# Designing a minibinder against a DUF218 protein

A lone tyrosine stands out among the arginines and acidic side chains of this binding site. The target is a DUF218 domain-containing protein from Synechococcaceae, possibly just one domain of it, and the binder has 84 residues.

Target sequence: MRWRKPPALVALAAVAASGWLAWPWLAPTLWPAAGGAAIVVLSEDPRRTTAALDLWQQDPTRQLVIQGFPYLQGIARRQIAARQPGPAALARVTTLTCGVDTVGQLTCLADWIRSQSGSLPLGQVTLVTDQPHLPRAQTIAEIVLGAKGIRVEGLGVPIDEPAENPLRRLRDQLRSQFWRATGWDGRLRP

Starting binder: MHVEWGPGEYSREEAVDRLNEALSAMPGPPSTAWGFVFSFPRIEAEALRVARESESKEEAIRRLREVFEKHREAFAEYRRRHAD

The predicted pose of the binder on its target:
């Protein structure tokens, strides 16, 4: 057998790899996840939590997931309490503090959603973050959630910050796909 | 969320609420400002002191701007590290 068979094997591998990489954007249409809706806020900034709460109050039968840092959880709790939600709505609020960057936060969210899927299946997520960060954050969420059939929508909070370097979005796309393959988010430093 | 300003003794929670009010009202603070303040004990202590001592939101904003300027290089490094 000469090396001419390697071109056919390489082409087949490329098609399979391309299909695997694209699956997060195909699965929500072809294999939609059953379940309810959640609002997920990347709460590095309490202004993001305000926007998420405004959205959540329009229909508080949705889950509210506050993905943030320990130092902001007290602020977020007081923001929620100020809205005076009833006990049933309050029971739909979850706080997560895992992950130190956007990829870490969203892969941690994906693991949490999987762990709850028997009792709290989700078919749709609305991601809340700052408008300049939303293209990157939404792409990450689509990669880490979409392969399970979860549809992702975004809500950007307007802020006076410049658009992100597009290389950060590419890097985080690669990290997110690496996580799909390995379970590790590709962060080399703690 | 309702925040009162004026002289008095304030709990940590009350000081944090004042700090959040002032940071949210500042022109253009990047989202990483909260993480920066709360990740470094000395900067946190300075910011909470401003929040407790200031008699108005406007005074707190002015003094917080001075805190961020004092630590400008550290904040720039924090922003670079957080943006990875």
């Amino acid at each position: 057998m000469r090396w001419r068979k390697p071109p056919a094997l390489v082409a087949l591998a490329a098609v399979a790899a391309s299909g695997w990489l694209a699956w997060p954007w195909l699965a929500p249409t072809l294999w939609p996840a059953a379940g309810g809706a959640a609002i997920v806020v990347l709460s590095e900034d309490p202004r993001r939590t305000t926007a998420a709460l405004d959205l959540w109050q329009q229909d508080p039968t949705r889950q509210l997931v506050i993905q943030g840092f320990p130092y902001l959880q007290g602020i977020a709790r007081r923001q929620i309490a100020a809205r005076q939600p009833g006990p049933a709505a309050l029971a739909r609020v979850t706080t997560l503090t895992c992950g130190v960057d956007t990829v870490g936060q969203l892969t941690c969210l994906a693991d949490w959603i999987r762990s709850q899927s028997g009792s709290l299946p989700l078919g749709q997520v609305t991601l809340v973050t700052d408008q300049p960060h939303l293209p990157r954050a939404q792409t990450i969420a689509e990669i880490v959630l979409g392969a399970k059939g979860i549809r992702v929508e975004g809500l950007g909070v307007p802020i006076d910050e410049p658009a992100e370097n597009p290389l950060r979005r590419l890097r985080d796309q690669l990290r997110s796909q690496f996580w799909r393959a390995t379970g590790w988010d590709g962060r080399l430093r703690p | 969320m309702h925040v009162e300003w004026g002289p008095g003794e304030y709990s940590r929670e009350e000081a944090v609420d004042r700090l959040n009010e002032a940071l949210s009202a500042m022109p253009g603070p990047p989202s990483t400002a909260w993480g920066f303040v709360f990740s470094f004990p000395r900067i946190e202590a300075e910011a909470l002191r401003v929040a407790r001592e200031s008699e108005s939101k406007e005074e707190a904003i002015r003094r917080l701007r001075e805190v961020f300027e004092k630590h400008r290089e550290a904040f720039a490094e924090y922003r670079r590290r957080h943006a990875d």

Every structure and outcome here comes from computational prediction, with no affinities measured. Each mutant is made from the best design so far and compared with it, and substitutions are always in the binder.

## 1. What does a shorter acid do at position 13?

Glu13Asp is predicted to improve binding. In the binder's first helix, glutamate only grazes the target's Arg78, whereas aspartate rests against it and forms a salt bridge. Binder Asp84 also gains a salt bridge to target Arg171, so either pairing may contribute. Asp13 is carried forward.

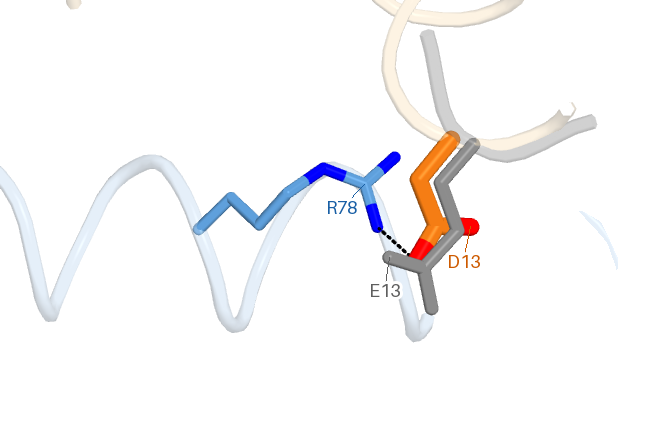
Glu13Asp beside target Arg78, with the old side chain in gray, the new one in orange and target residues in blue. The close-ups each come from a single predicted structure, whose polar contacts are dashed; the text counts only contacts that most of the models share.

## 2. What if the binder's acids are rearranged?

Asp17Glu + Ser31Asp + Ala83Ser + Asp84Glu is predicted to weaken binding sharply, and the mutant cannot be placed reliably on the target. The binder's loop residue Ser31 had hydrogen-bonded to target Asp45, Arg48 and Asp130. A new carboxylate there could repel both aspartates, though the other substitutions may share the blame.

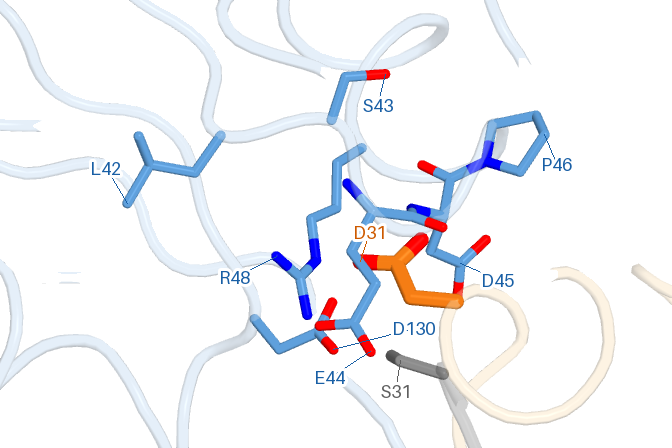
Ser31Asp, laid onto the earlier design's pose, near target Asp45, Arg48 and Asp130.

## 3. How does leucine compare with a loop proline?

Predicted affinity increases with Pro29Leu. The backbone hydrogen bond to target Arg47 persists, and binder Ser31 now also touches target Glu44. Removing proline's rigid ring may let the loop settle more closely. Leu29 stays.

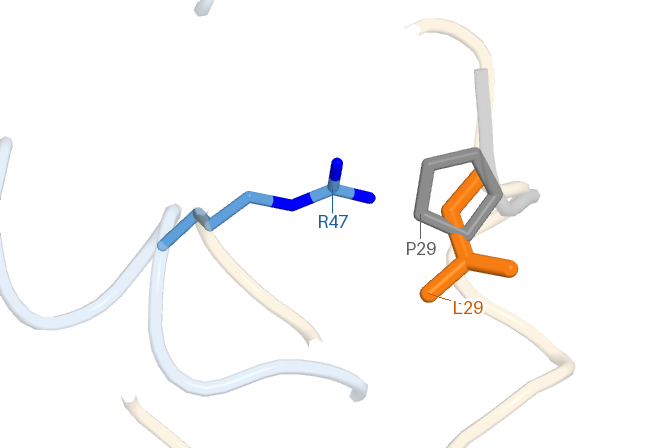
Pro29Leu next to target Arg47.

## 4. Does the hydroxyl at position 32 matter?

Thr32Val is predicted to be neutral. Both of these similarly shaped residues merely brush target Glu44 from the loop, so the hydroxyl seems to add little. Threonine is retained.

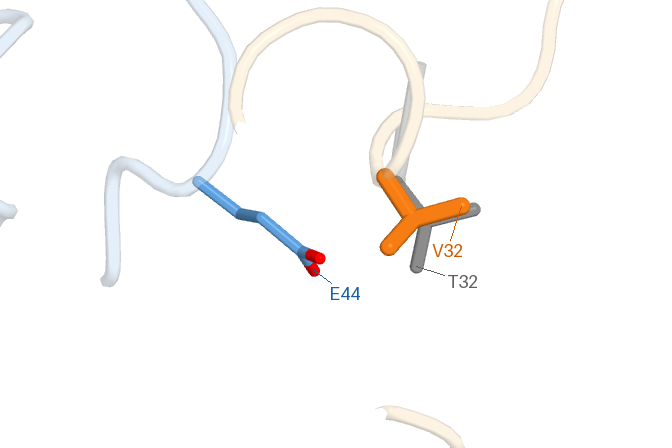
Thr32Val next to target Glu44.

## 5. What happens when the loop and its flanking helices change together?

Val16Leu + Pro30Phe + Ser31Asp + Trp34Leu is expected to hurt badly, and no dependable bound arrangement emerges. Trp34, in the binder's second helix, had covered target Asp45, Pro46 and Arg47, and leucine offers less surface. An acid also returns to position 31. Either is a plausible cause, but neither is tested alone.

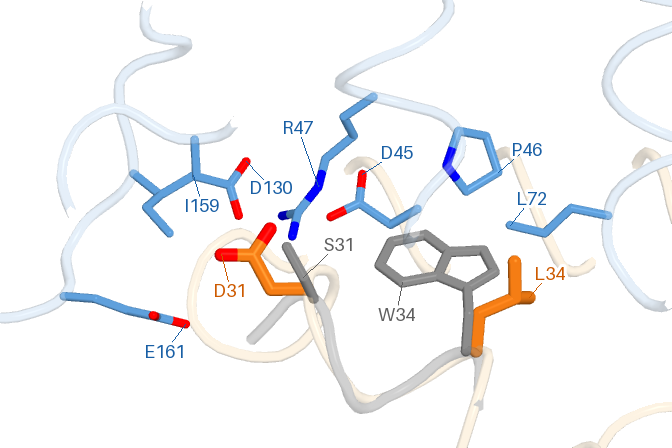
Ser31Asp and Trp34Leu, superimposed on the earlier pose, with target Asp45, Pro46, Arg47 and Asp130.

## 6. How do scattered polar substitutions fare?

Predicted affinity decreases steeply with Met1Ser + Leu29Lys + Phe38Asp + Arg81Gln, and the binder's placement becomes uncertain. Binder Phe38 had lain against target Tyr71, and binder Met1 against target Arg78 and Gln79. Losing these nonpolar side chains may be costly, although the individual effects cannot be separated.

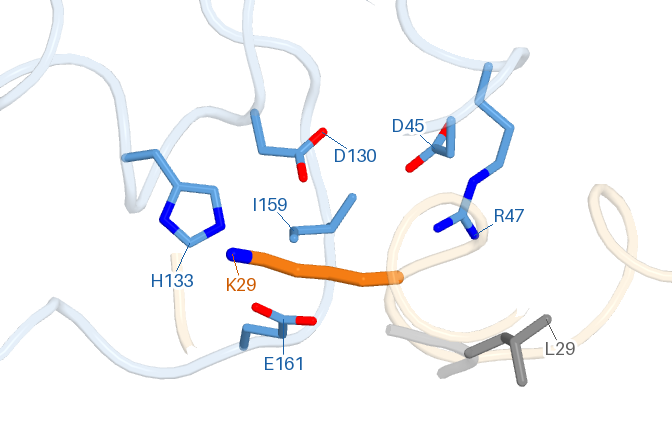
Leu29Lys, overlaid on the earlier pose, near target Arg47, Ile159 and Glu161.

## 7. What does alanine do at position 13?

Asp13Ala is predicted to impair binding. The salt bridge with target Arg78 disappears, and the methyl group scarcely reaches the arginine. This suggests that an acid is useful here.

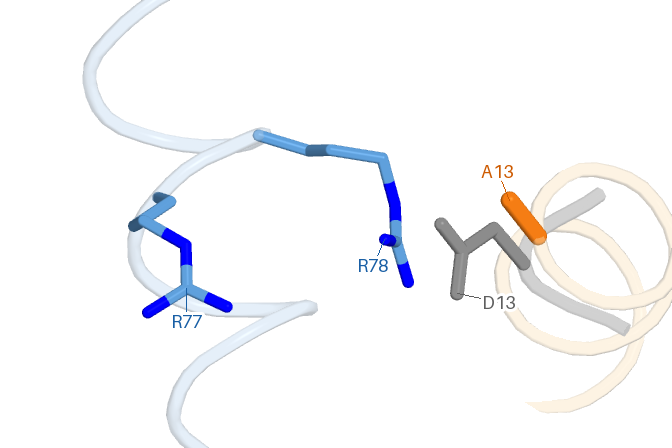
Asp13Ala with target Arg77 and Arg78.

## 8. How does asparagine compare with serine at position 31?

Ser31Asn is predicted to be deleterious. Asparagine keeps the hydrogen bond to target Asp130 and adds one to His133, but gives up those to Asp45 and Arg48. Binder Asp84 also loses its backbone hydrogen bond to target Arg171. The larger amide apparently cannot reproduce the hydroxyl's fit.

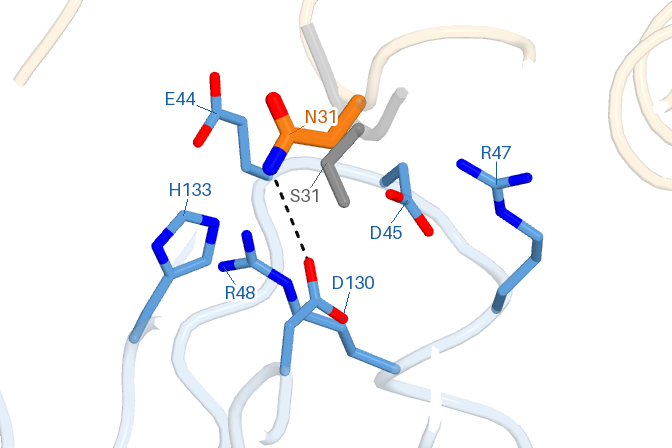
Ser31Asn among target Asp45, Arg48, Asp130 and His133.

## 9. What if the chain ends in proline?

Asp84Pro is predicted to weaken binding. Despite lying near target Asp101 and Asp172, the aspartate had made hydrogen bonds to Thr102 and a salt bridge to Arg136. Proline loses these, touching target His133 and retaining a backbone bond to Arg168. The acid's polar partners seem to outweigh its like-charged neighbors.

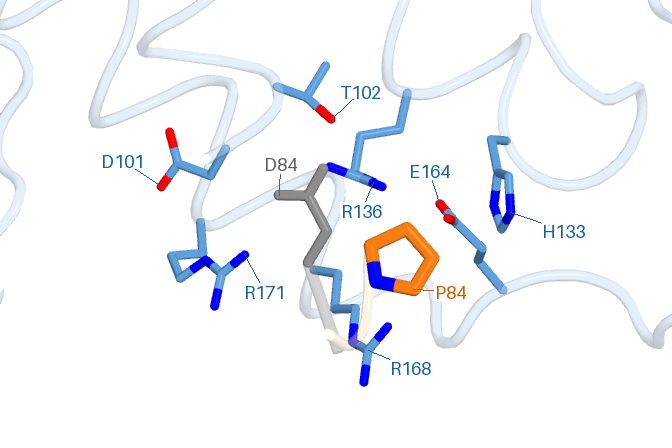
Asp84Pro with target Thr102, His133, Arg136, Arg168 and Arg171.

## 10. Does the charge at position 17 matter?

Asp17Ala leaves predicted affinity about the same. Alanine, in the first helix, still contacts target Arg78, but the salt bridge goes, as does the one from binder Asp13. Given the predicted cost of Asp13Ala, the contacts do not explain this tolerance. Asp17 remains.

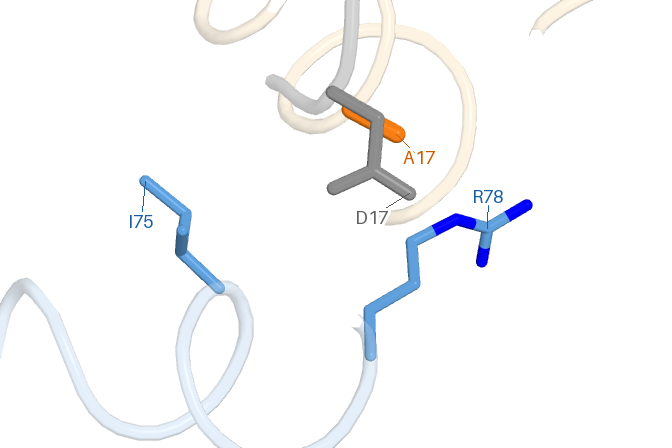
Asp17Ala beside target Ile75 and Arg78.

## 11. What comes of resurfacing the first two helices?

Val16Ile + Asn20Met + Ser24Glu + Trp34Tyr is predicted to impair binding severely. Binder Ile16 and Met20 preserve their predecessors' contacts around target Ile75, but positions 24 and 34 both lose their packing against target Arg47. Uncovering that arginine may outweigh new backbone hydrogen bonds to target Tyr71 and Arg168, though no single substitution can be blamed.

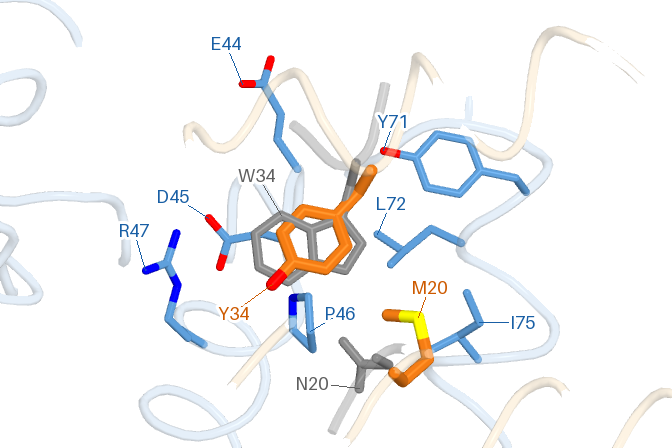
Trp34Tyr and Asn20Met with target Asp45, Pro46, Arg47 and Ile75.

## 12. What do new charges around the periphery do?

Thr32Asp + Val37Ile + Ala45Glu + Ala83Arg is expected to help. The contacts offer little explanation: binder Asp32 sits near target Glu44 and binder Arg83 near target Arg168, both like-charge pairs, while the binder's helical Ile37 and Glu45 make no lasting contact. Binder Met1 gains packing against target Ala82, and binder Ser31 lets go of target Glu44 and Arg48. All four substitutions join the best design so far and share the credit.

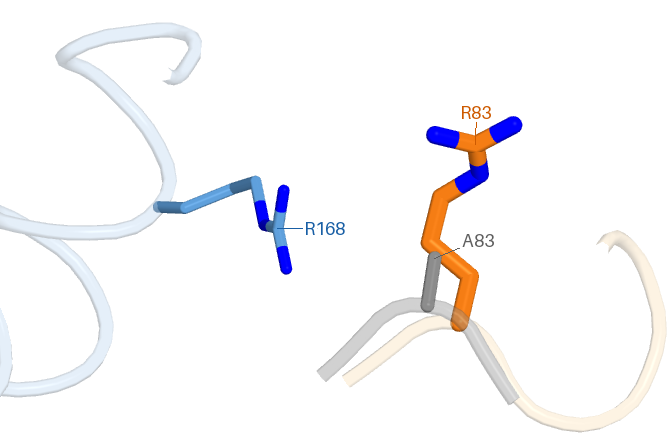
Ala83Arg next to target Arg168.

## 13. How does asparagine at position 31 fare in this background?

Ser31Asn again decreases predicted affinity. Asparagine reaches target Ile159 and still bonds to Asp130, but loses the hydrogen bond to Asp45. Both asparagine mutants lack that bond, which suggests it is part of serine's advantage.

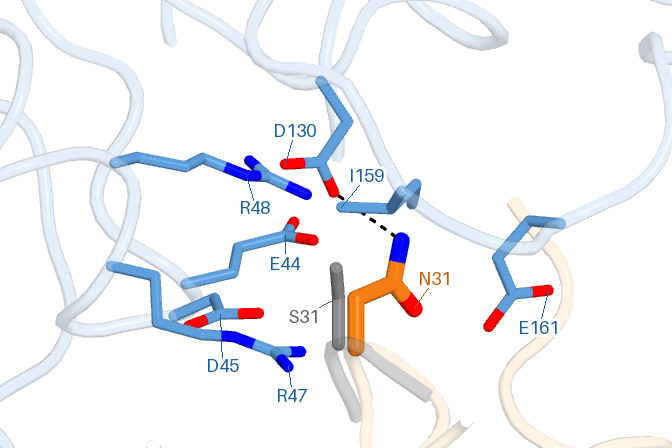
Ser31Asn with target Asp45, Asp130 and Ile159.

## 14. What if position 13 returns to glutamate?

Asp13Glu is expected to make little difference. Unlike in the starting design, glutamate now lies against target Arg78 and forms the salt bridge. Making that pair may therefore matter more than side-chain length. Asp13 is kept.

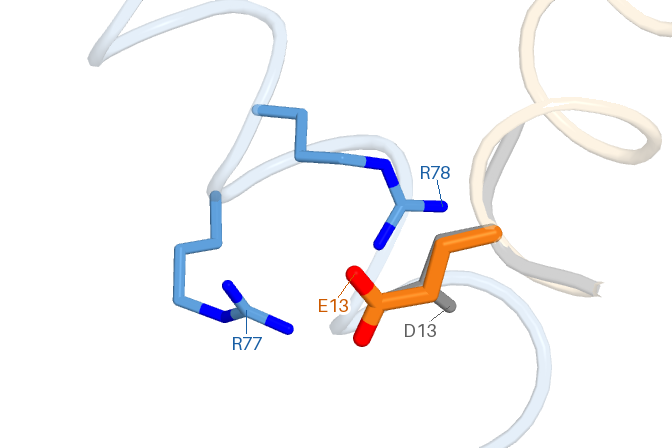
Asp13Glu with target Arg77 and Arg78.

## 15. What role does the proline at position 7 play?

Pro7Ala is predicted to be neutral. Neither residue steadily engages the target from this loop, which probably explains the tolerance. The substitution is not adopted.

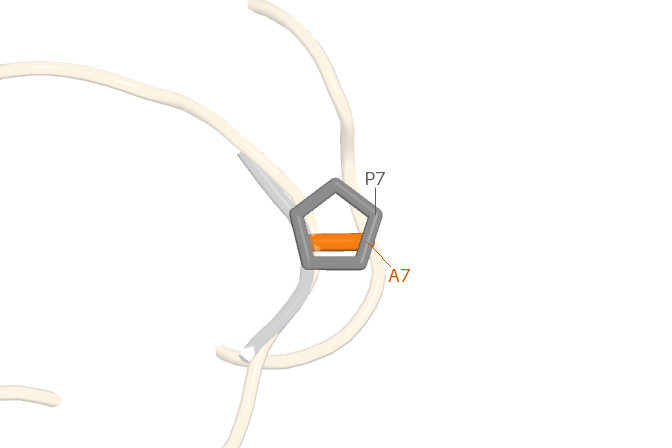
Pro7Ala, with no target residue close enough to be drawn.

## 16. How does arginine compare with phenylalanine at position 38?

Phe38Arg is predicted to be strongly deleterious. Arginine still meets target Tyr71, but a flexible, charged side chain is probably a poor stand-in for a nonpolar ring. Binder Asp13 also loses its packing and salt bridge with target Arg78, hinting at a wider shift.

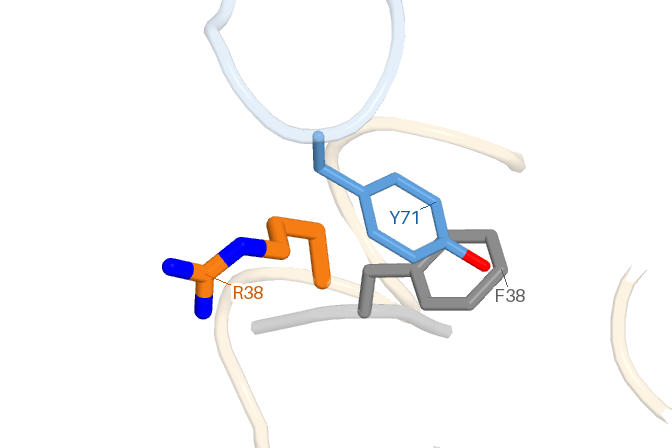
Phe38Arg against target Tyr71.

## 17. What does glutamate do at position 31?

Ser31Glu is predicted to weaken binding greatly. Serine's hydrogen bonds to target Asp45 and Asp130 give way to one with His133, and the carboxylate lands near target Glu44, Asp130 and Glu161. Repulsion and extra bulk are likely causes, consistent with the earlier mutants containing Ser31Asp. Serine stays.

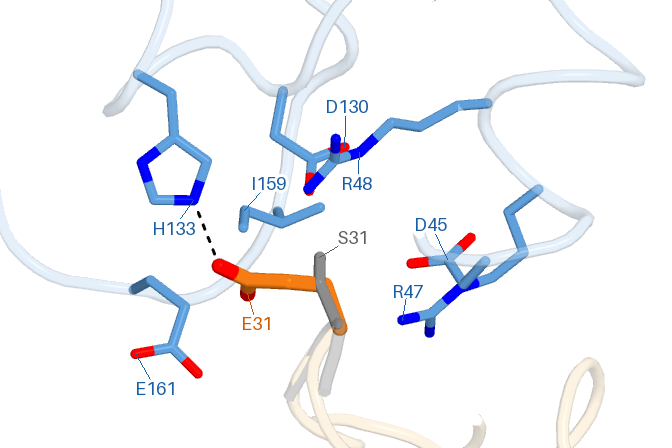
Ser31Glu among target Asp45, Asp130, His133 and Glu161.

## What does this target want from a binder?

The best design overall is mutant 12, which carries Glu13Asp + Pro29Leu + Thr32Asp + Val37Ile + Ala45Glu + Ala83Arg. It is predicted to bind far better than the starting design, and its interface is modelled with confidence.

Final binder: MHVEWGPGEYSRDEAVDRLNEALSAMPGLPSDAWGFIFSFPRIEEEALRVARESESKEEAIRRLREVFEKHREAFAEYRRRHRD

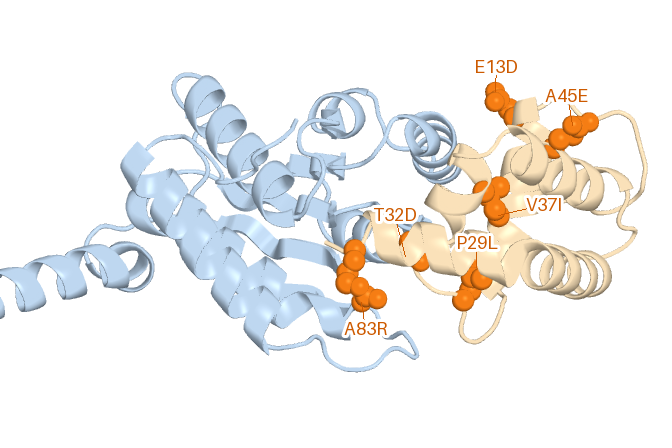
The final complex, with the target in pale blue, the binder in pale orange and side chains that differ from the start as orange spheres.

The predictions favor a small hydroxyl at binder position 31, where serine bonds to target Asp45 and Asp130, and leucine over proline at nearby position 29. They favor phenylalanine at 38 against target Tyr71. Keeping binder Trp34 across target Asp45, Pro46 and Arg47 also looks prudent, although it changes only in combinations. The same caveat applies to binder Val16 and Asn20, which cover target Ile75.

Acids are favored at binder position 13, facing target Arg78, and at 84, reaching target Thr102, Arg136 and Arg171. Binder positions 7, 17 and 32 appear more forgiving. The changes to avoid, by these predictions, are an amide or acid at 31, a charge at 38, and removal of the carboxylate at 13 or 84.